The target is a thioredoxin domain-containing protein from an unclassified Bacteroides, and the sequence used here may be just one domain of it. The binder is a 117-residue nanobody.

Target sequence: MKKSMYLLAAAVLFAFATESANAQCGDEAVKAVKTKLLALTFHADYCGACKALKTNVMDLQTKLDGEPVQWVKFDFTSAESKAKSEVMASKLGVADLYQETQATGFVLLVDADTKKTVGRLTSKQSSDEMYQTLKKNL

Starting nanobody: QVQLVESGGGLVQPGGSLRLSCAASRSLDLFALVGWYRQAPGKERESVASHTSSGDIYYADSVKGRFTISRDNAKNTVYLQMNSLKPEDTAVYYCTTIDVETLELSWGQGTQVTVSS

A model of the two together, with the target as the first chain:
Amino acid sequence: MKKSMYLLAAAVLFAFATESANAQCGDEAVKAVKTKLLALTFHADYCGACKALKTNVMDLQTKLDGEPVQWVKFDFTSAESKAKSEVMASKLGVADLYQETQATGFVLLVDADTKKTVGRLTSKQSSDEMYQTLKKNL
Amino acid sequence: QVQLVESGGGLVQPGGSLRLSCAASRSLDLFALVGWYRQAPGKERESVASHTSSGDIYYADSVKGRFTISRDNAKNTVYLQMNSLKPEDTAVYYCTTIDVETLELSWGQGTQVTVSS
């Protein structure tokens, strides 16, 4: 009997971290590919740049379907969302990076093995510029 | 569904010490995070210290070197040792947990800490 709980996309961790992960729950291609890159979105509801960034991030997630990129959202809107983001950052091995980051409205690209930042996506970039920046780090 | 009871708050002079305790109604092994938040009058609730099940410990810059988070798993209790207290530490202190499976966040009722001459 197979465990249909892989991804645990219905599980709280992935649902909290990314909205697109729920849409891709049960994707067999995703479970066969080891993550190479973490795309960490630093978000708050009150952040204007975050609203502009959101549309491009959703487009990127579509264009990068099946690629070894794990999308994660750290939400600074409330004490509760920060606490949950702290847990996720700790589980991903990026707790120090998370704690030293004091801004929102961008995506950090982090090597999944080394945990080092290798790129940054901002709302100043077009969707195509963001895509090229991300792809060159895969 | 988890009950958190804080104790150890009170009135203390600047430079003094207090130890806060948080008794949980369930084993601490069930939490992905245990921690302490505080809220001063007119301010947003802020993280003071936390300890994740992955082993990471956080302290706010304003309390580093003065506050220490610890835990006693046998008693299901989380502690906050507060040394060298300042008037700026005056706040209601809340124990916080996040369930490892549900990610449900729970707060205690809070305990008042007042640092005043």

The site is a helical surface running from target A79 to Q99. It mixes nonpolar side chains (A79, A83, V87, A95) with charged and polar ones (E80, K84, E86, S90, K91, Q99). Residues are numbered sequentially along each chain, without an antibody numbering scheme.

All the structures and binding outcomes here are computed, and none is measured. A script picks the mutations, and each candidate is built on the best design so far, called the reference, and compared with it.

## An amide and a lysine

What do T52N and V100K do to the starting nanobody? They reduce predicted binding. In the reference, T52 in CDR2 rests against target S90 and hydrogen-bonds to it, while V100 in CDR3 only grazes target K91. The candidate cannot be placed reliably, so its contacts are unknown. Asparagine may miss the hydrogen bond, or the new lysine may repel target K91.

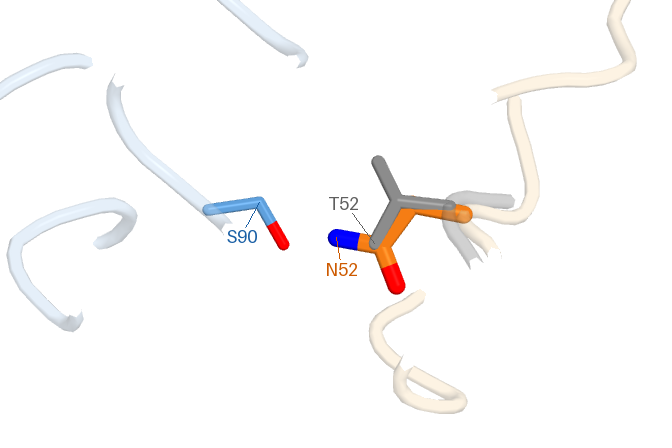
T52N near target S90, with the candidate laid onto the reference pose; close-ups show old side chains in gray, new ones in orange and target residues in blue. Only one of the repeated predictions is pictured each time, with dashes for its possible hydrogen bonds; the description keeps to bonds found in a majority of the models.

## Swapping two leucines

How does the nanobody fare with L33Q and L105I? Predicted binding is greatly reduced, and the pose becomes uncertain. L33 in CDR1 normally lies against target E86 and V87, and L105 in CDR3 against target E80. Isoleucine keeps leucine's greasy character, so a polar glutamine beside the target's valine is the likelier problem.

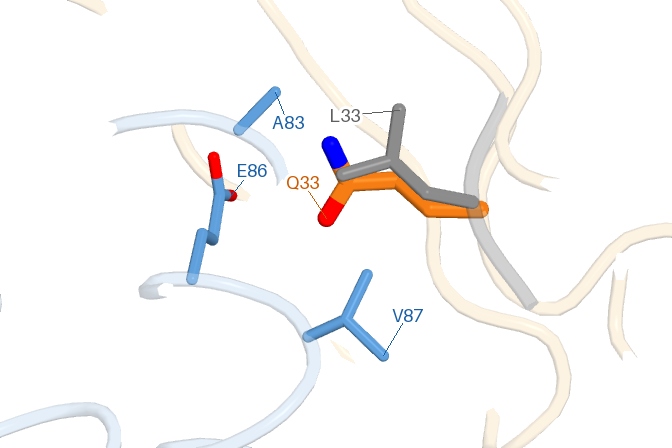
L33Q with target A83, E86 and V87, the candidate laid onto the reference pose.

## Opposite charges

What happens with S50K and V100E? The pair sharply reduces predicted binding. On paper the charges match, since S50 in CDR2 hydrogen-bonds to target E86 and V100 lies near target K91. Yet no dependable pose emerges. Lysine may simply be too long for the space serine occupies.

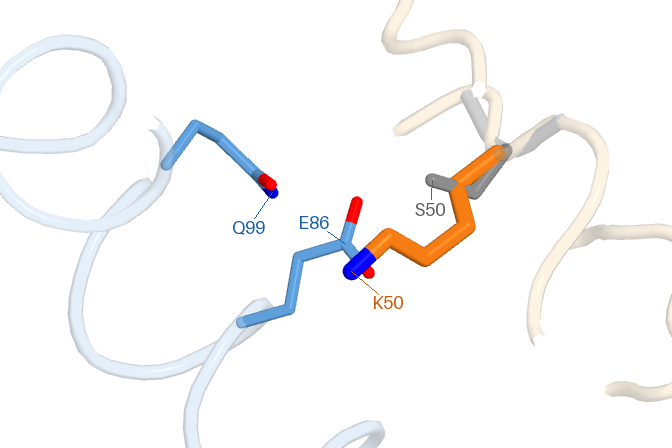
S50K with target E86 and Q99, the candidate laid onto the reference pose.

## Nonpolar swaps in CDR3

Do V100L and L105I make a difference? Predicted binding is essentially unchanged. L100 brushes target K91 just as valine does, and I105 keeps the contact with target E80 while also reaching K84. Elsewhere, the binder's I98 loses target K84 and its W107 loses target A79. These shifts may cancel, and the starting design remains the reference.

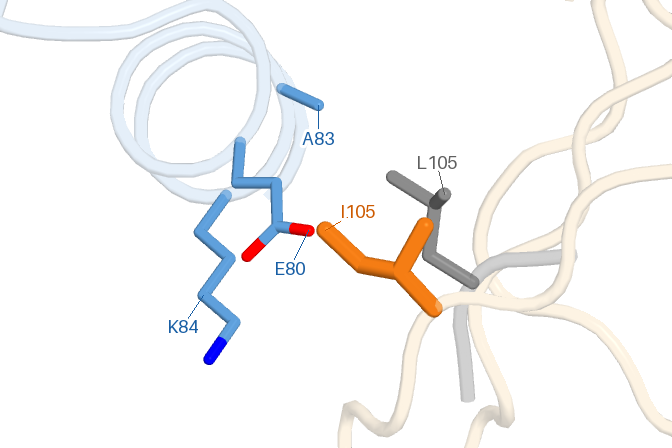
L105I with target E80, A83 and K84.

## Two glutamines in CDR2

What about T52Q with Y58Q? Here predicted binding is heavily reduced, with no trustworthy placement. The reference sets T52 against target S90 and the ring of Y58 against target Q99. Glutamine can hydrogen-bond, but its flexible chain probably makes a poor substitute for a compact hydroxyl group or a flat ring.

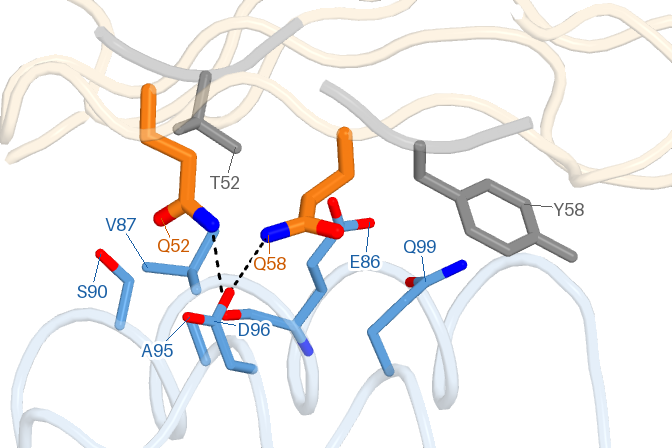
T52Q and Y58Q with target E86, V87, S90, A95, D96 and Q99.

## Neighbours in CDR1

Where do A32G and L33K lead? They lead to a large reduction in predicted binding. Both original side chains touch target V87. Glycine removes a methyl group there, and lysine brings a charge to a nonpolar contact. Either could hurt, though the pose is too uncertain to show how.

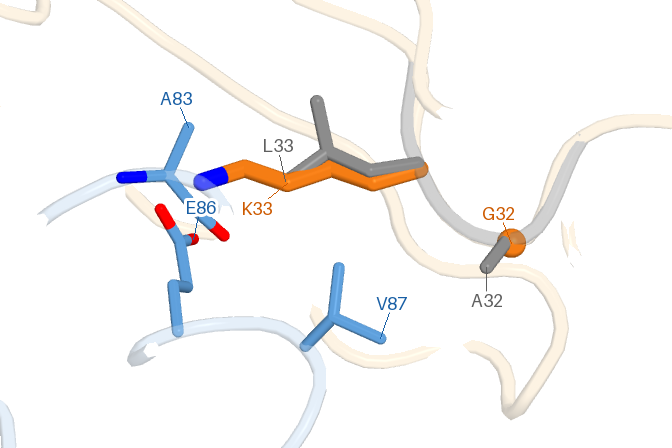
L33K and A32G with target A83, E86 and V87, the candidate laid onto the reference pose.

## Isoleucine and serine

How do D56I and T102S turn out? Predicted binding is much reduced, and the complex has no reliable arrangement. D56 in CDR2 hydrogen-bonds to target S90 and touches A95, whereas T102 in CDR3 has no lasting target contact. Suspicion therefore falls on isoleucine, whose side chain cannot accept that hydrogen bond.

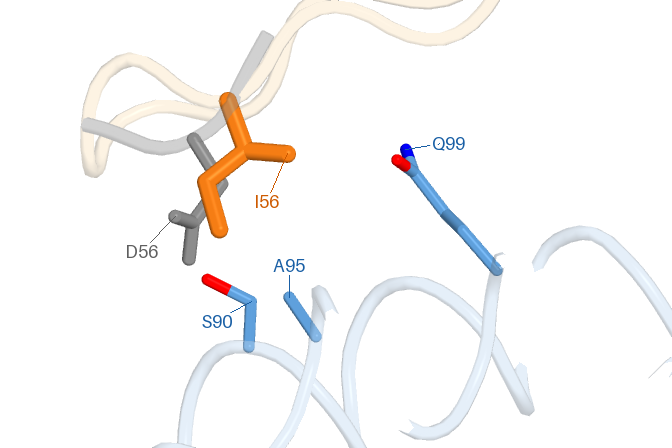
D56I with target S90, A95 and Q99.

## A pair of amides

What follows from D56N and L105Q? Predicted binding is reduced. The nanobody shifts, and N56 hydrogen-bonds to target E86 instead of S90, while Q105 and the framework's Y37 both hydrogen-bond to target E80. The binder's L33 slides off target E86 and V87 onto A83. The new bonds apparently fail to repay the loss of the original fit.

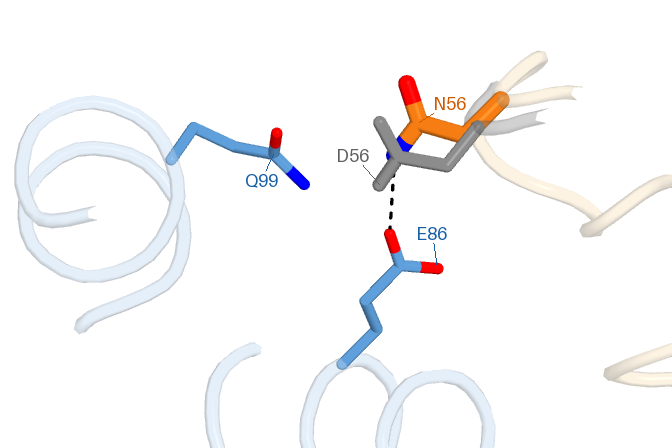
D56N with target E86 and Q99, the reference binder laid onto the new pose.

## Longer side chains at 54 and 100

What is the effect of S54K and V100L? Together they improve predicted binding. S54 in CDR2 touches target S90, but the longer K54 lies against target K91. Two lysines can meet along their hydrocarbon stems while their charged tips point apart, which may be what happens here. L100 still only skims target K91, so K54 is the more plausible contributor, though it is not tested alone. Both mutations enter the reference.

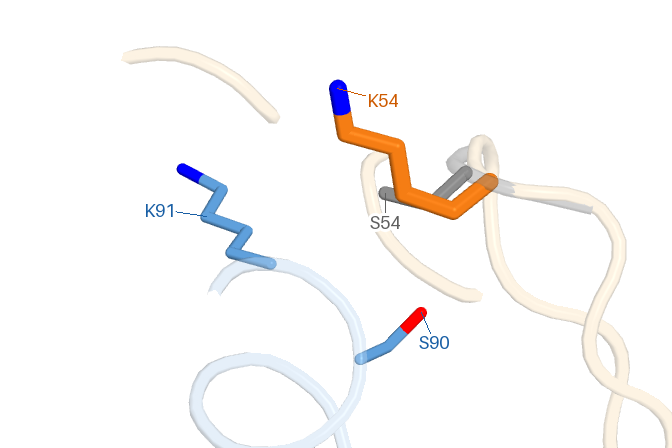
S54K with target S90 and K91.

## Charges in CDR1 and CDR3

How does the new reference respond to L33R and I98E? Its predicted binding is severely reduced, and no clear pose is found. I98 in CDR3 spans target A83, K84 and V87, and L33 also covers that valine. Target E86 and K84 offer possible charge partners, but burying charges on this largely nonpolar patch probably costs too much.

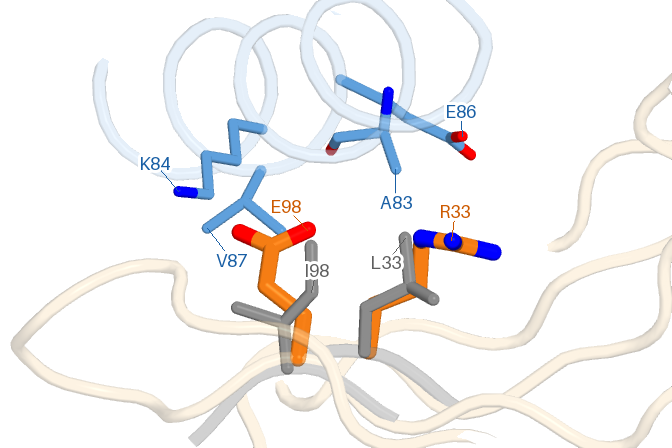
I98E and L33R with target A83, K84, E86 and V87, the candidate laid onto the reference pose.

## Smaller side chains

What comes of Y58V and L105G? The result is a steep reduction in predicted binding. Valine offers less surface than the ring that meets target Q99, and glycine has no side chain to lay against target E80. Lost packing is a reasonable guess, but there is no firm pose to confirm it.

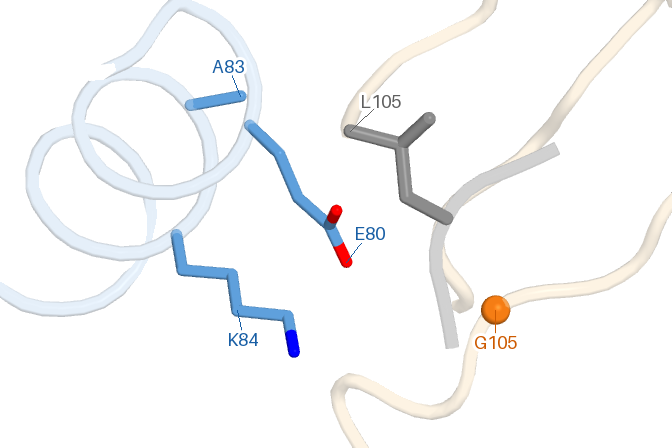
L105G with target E80, A83 and K84.

## Leucine and phenylalanine

What changes with S50L and L105F? Predicted binding is reduced. L50 touches target A83 in place of serine's hydrogen bond to E86, and F105 spreads over target E80, A83 and K84. The binder gains a salt bridge from R45 to target E80 and a backbone hydrogen bond from I57 to target Q99. However, L33 loses target E86, I98 loses target V87, and K54 moves from target K91 to S90. The added bulk seems to disturb more than it supplies.

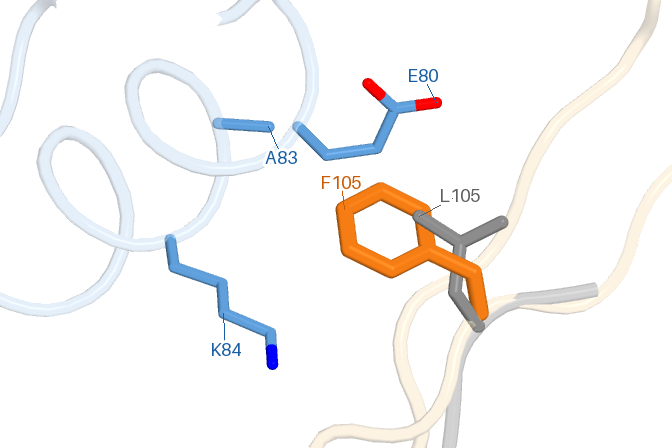
L105F with target E80, A83 and K84, the reference binder laid onto the new pose.

## Two histidines in CDR2

What do Y58H and Y59H bring? Predicted binding is greatly improved. H58 keeps a ring against target Q99 and adds a hydrogen bond to it, plausibly because histidine's ring nitrogens suit the glutamine amide. Position 59 has no stable target contact before or after. That points to H58, although an indirect effect of H59 cannot be excluded. Both are carried into the reference.

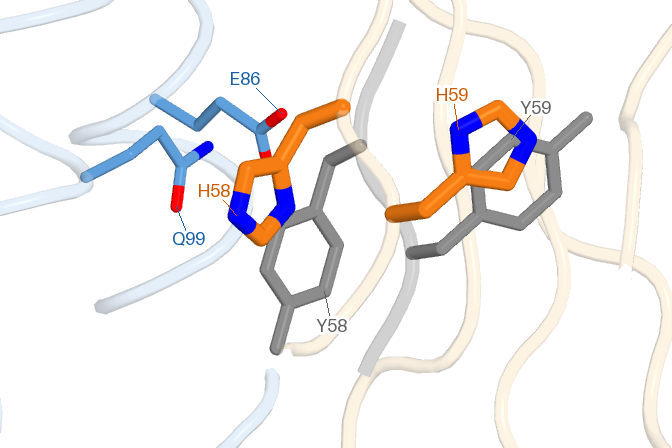
Y58H and Y59H with target E86 and Q99.

## Polar residues in CDR3

How do I98T and L105D compare with this reference? They reduce predicted binding drastically and leave the pose unresolved. Threonine offers less nonpolar surface to target A83, K84 and V87. Aspartate puts a negative charge where leucine meets target E80, so repulsion may add to the loss.

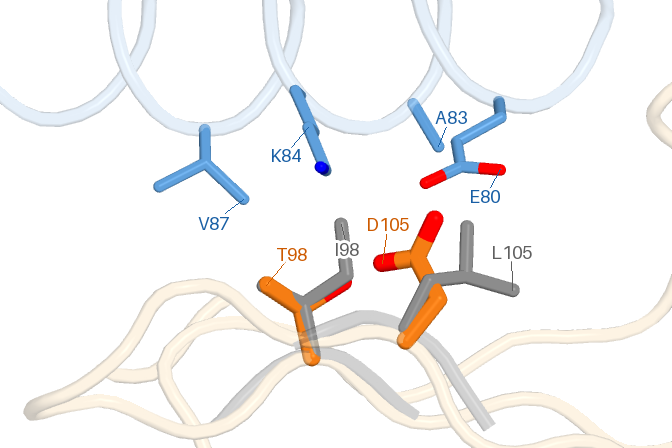
I98T and L105D with target E80, A83, K84 and V87, the candidate laid onto the reference pose.

## Branched side chains

What if the mutations are T52V and L105I? This candidate has reduced predicted binding. V52 touches target E86 and S90 but lacks threonine's hydrogen bond to S90, while I105 keeps the contact with target E80. Valine and threonine have nearly the same shape, and L105I appeared in an earlier neutral pair, so the missing hydroxyl is the likely cause.

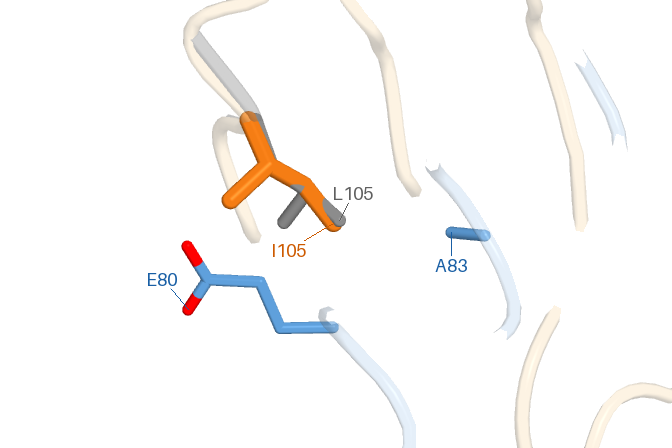
L105I with target E80 and A83.

## Two tyrosines in CDR2

What is the outcome of S50Y and D56Y? Predicted binding is reduced. Y50 leans on target E86 and hydrogen-bonds to Q99, while Y56 stays against target A95 and hydrogen-bonds to D96. The original bonds from these positions to target E86 and S90 are gone. The binder's Y37 leaves target A79 for A83 and E86, and L33 loses target E86. The larger rings apparently find new partners at the expense of a better fit.

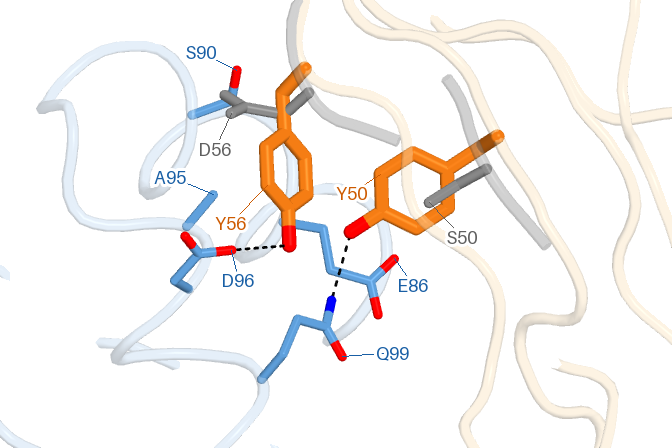
D56Y and S50Y with target E86, S90, A95, D96 and Q99.

## Two phenylalanines

How does S50F work alongside L105F? The two reduce predicted binding by a wide margin. F50 touches target E86 but cannot hydrogen-bond to it as serine does, and the binder's L33 loses its contact there. F105 again extends from target E80 to A83 and K84. A nonpolar ring crowding the glutamate may be the trouble, though the two mutations are not separated.

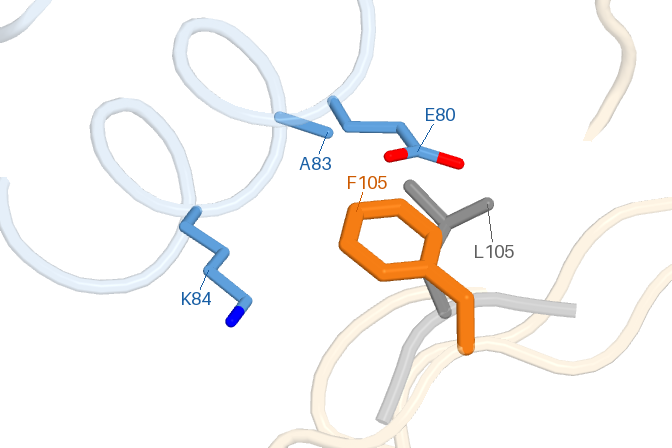
L105F with target E80, A83 and K84.

## Valine and serine

What results from A32V and L105S? Predicted binding is strongly reduced, and the nanobody cannot be positioned with confidence. Valine may crowd the spot where A32 meets target V87, while serine gives up most of the surface that L105 presents to target E80.

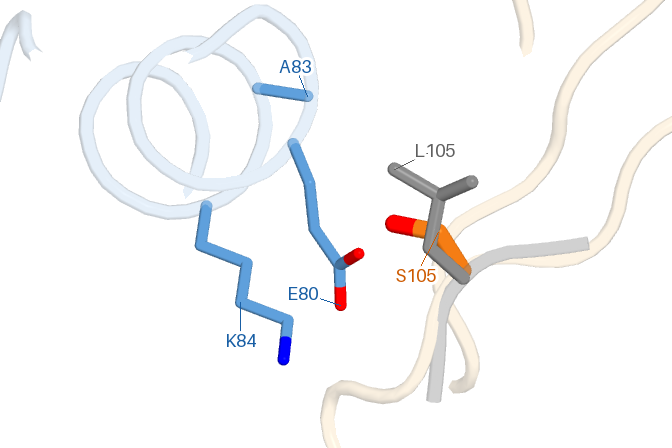
L105S with target E80, A83 and K84, the candidate laid onto the reference pose.

## What this target wants from a binder

The best design carries S54K, Y58H, Y59H and V100L. Its predicted binding is greatly improved over the start, and its interface is modelled with confidence.

Final nanobody: QVQLVESGGGLVQPGGSLRLSCAASRSLDLFALVGWYRQAPGKERESVASHTSKGDIHHADSVKGRFTISRDNAKNTVYLQMNSLKPEDTAVYYCTTIDLETLELSWGQGTQVTVSS

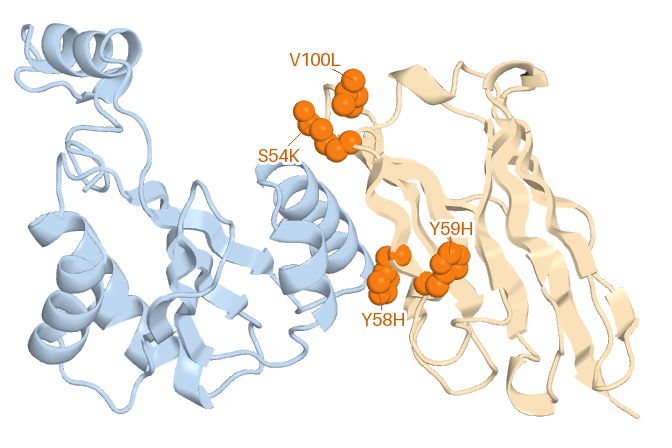
The whole final complex, with the target in pale blue, the binder in pale orange and side chains that differ from the start as orange spheres.

Because the mutations come in pairs, preferences at single positions are inferences. The predictions favor nonpolar cover for target A83 and V87, supplied by a small A32 and the larger L33 and I98. They also favor leucine, or perhaps isoleucine, at binder position 105 against target E80, with the framework's Y37 resting on target A79.

In CDR2, they favor short polar side chains: S50 hydrogen-bonding to target E86, and T52 and D56 to target S90. The apparent room for gain lies at the edge of the site, where K54 reaches target K91 and H58 both touches and hydrogen-bonds to target Q99. Binder positions 59 and 100 contribute little direct contact.

The changes to avoid, by these predictions, are polar or charged residues at binder positions 33 and 98, bulk at 50, loss of the target S90 hydrogen bonds from 52 and 56, and small, polar or aromatic replacements at 105. New contacts tend not to compensate when they displace this arrangement.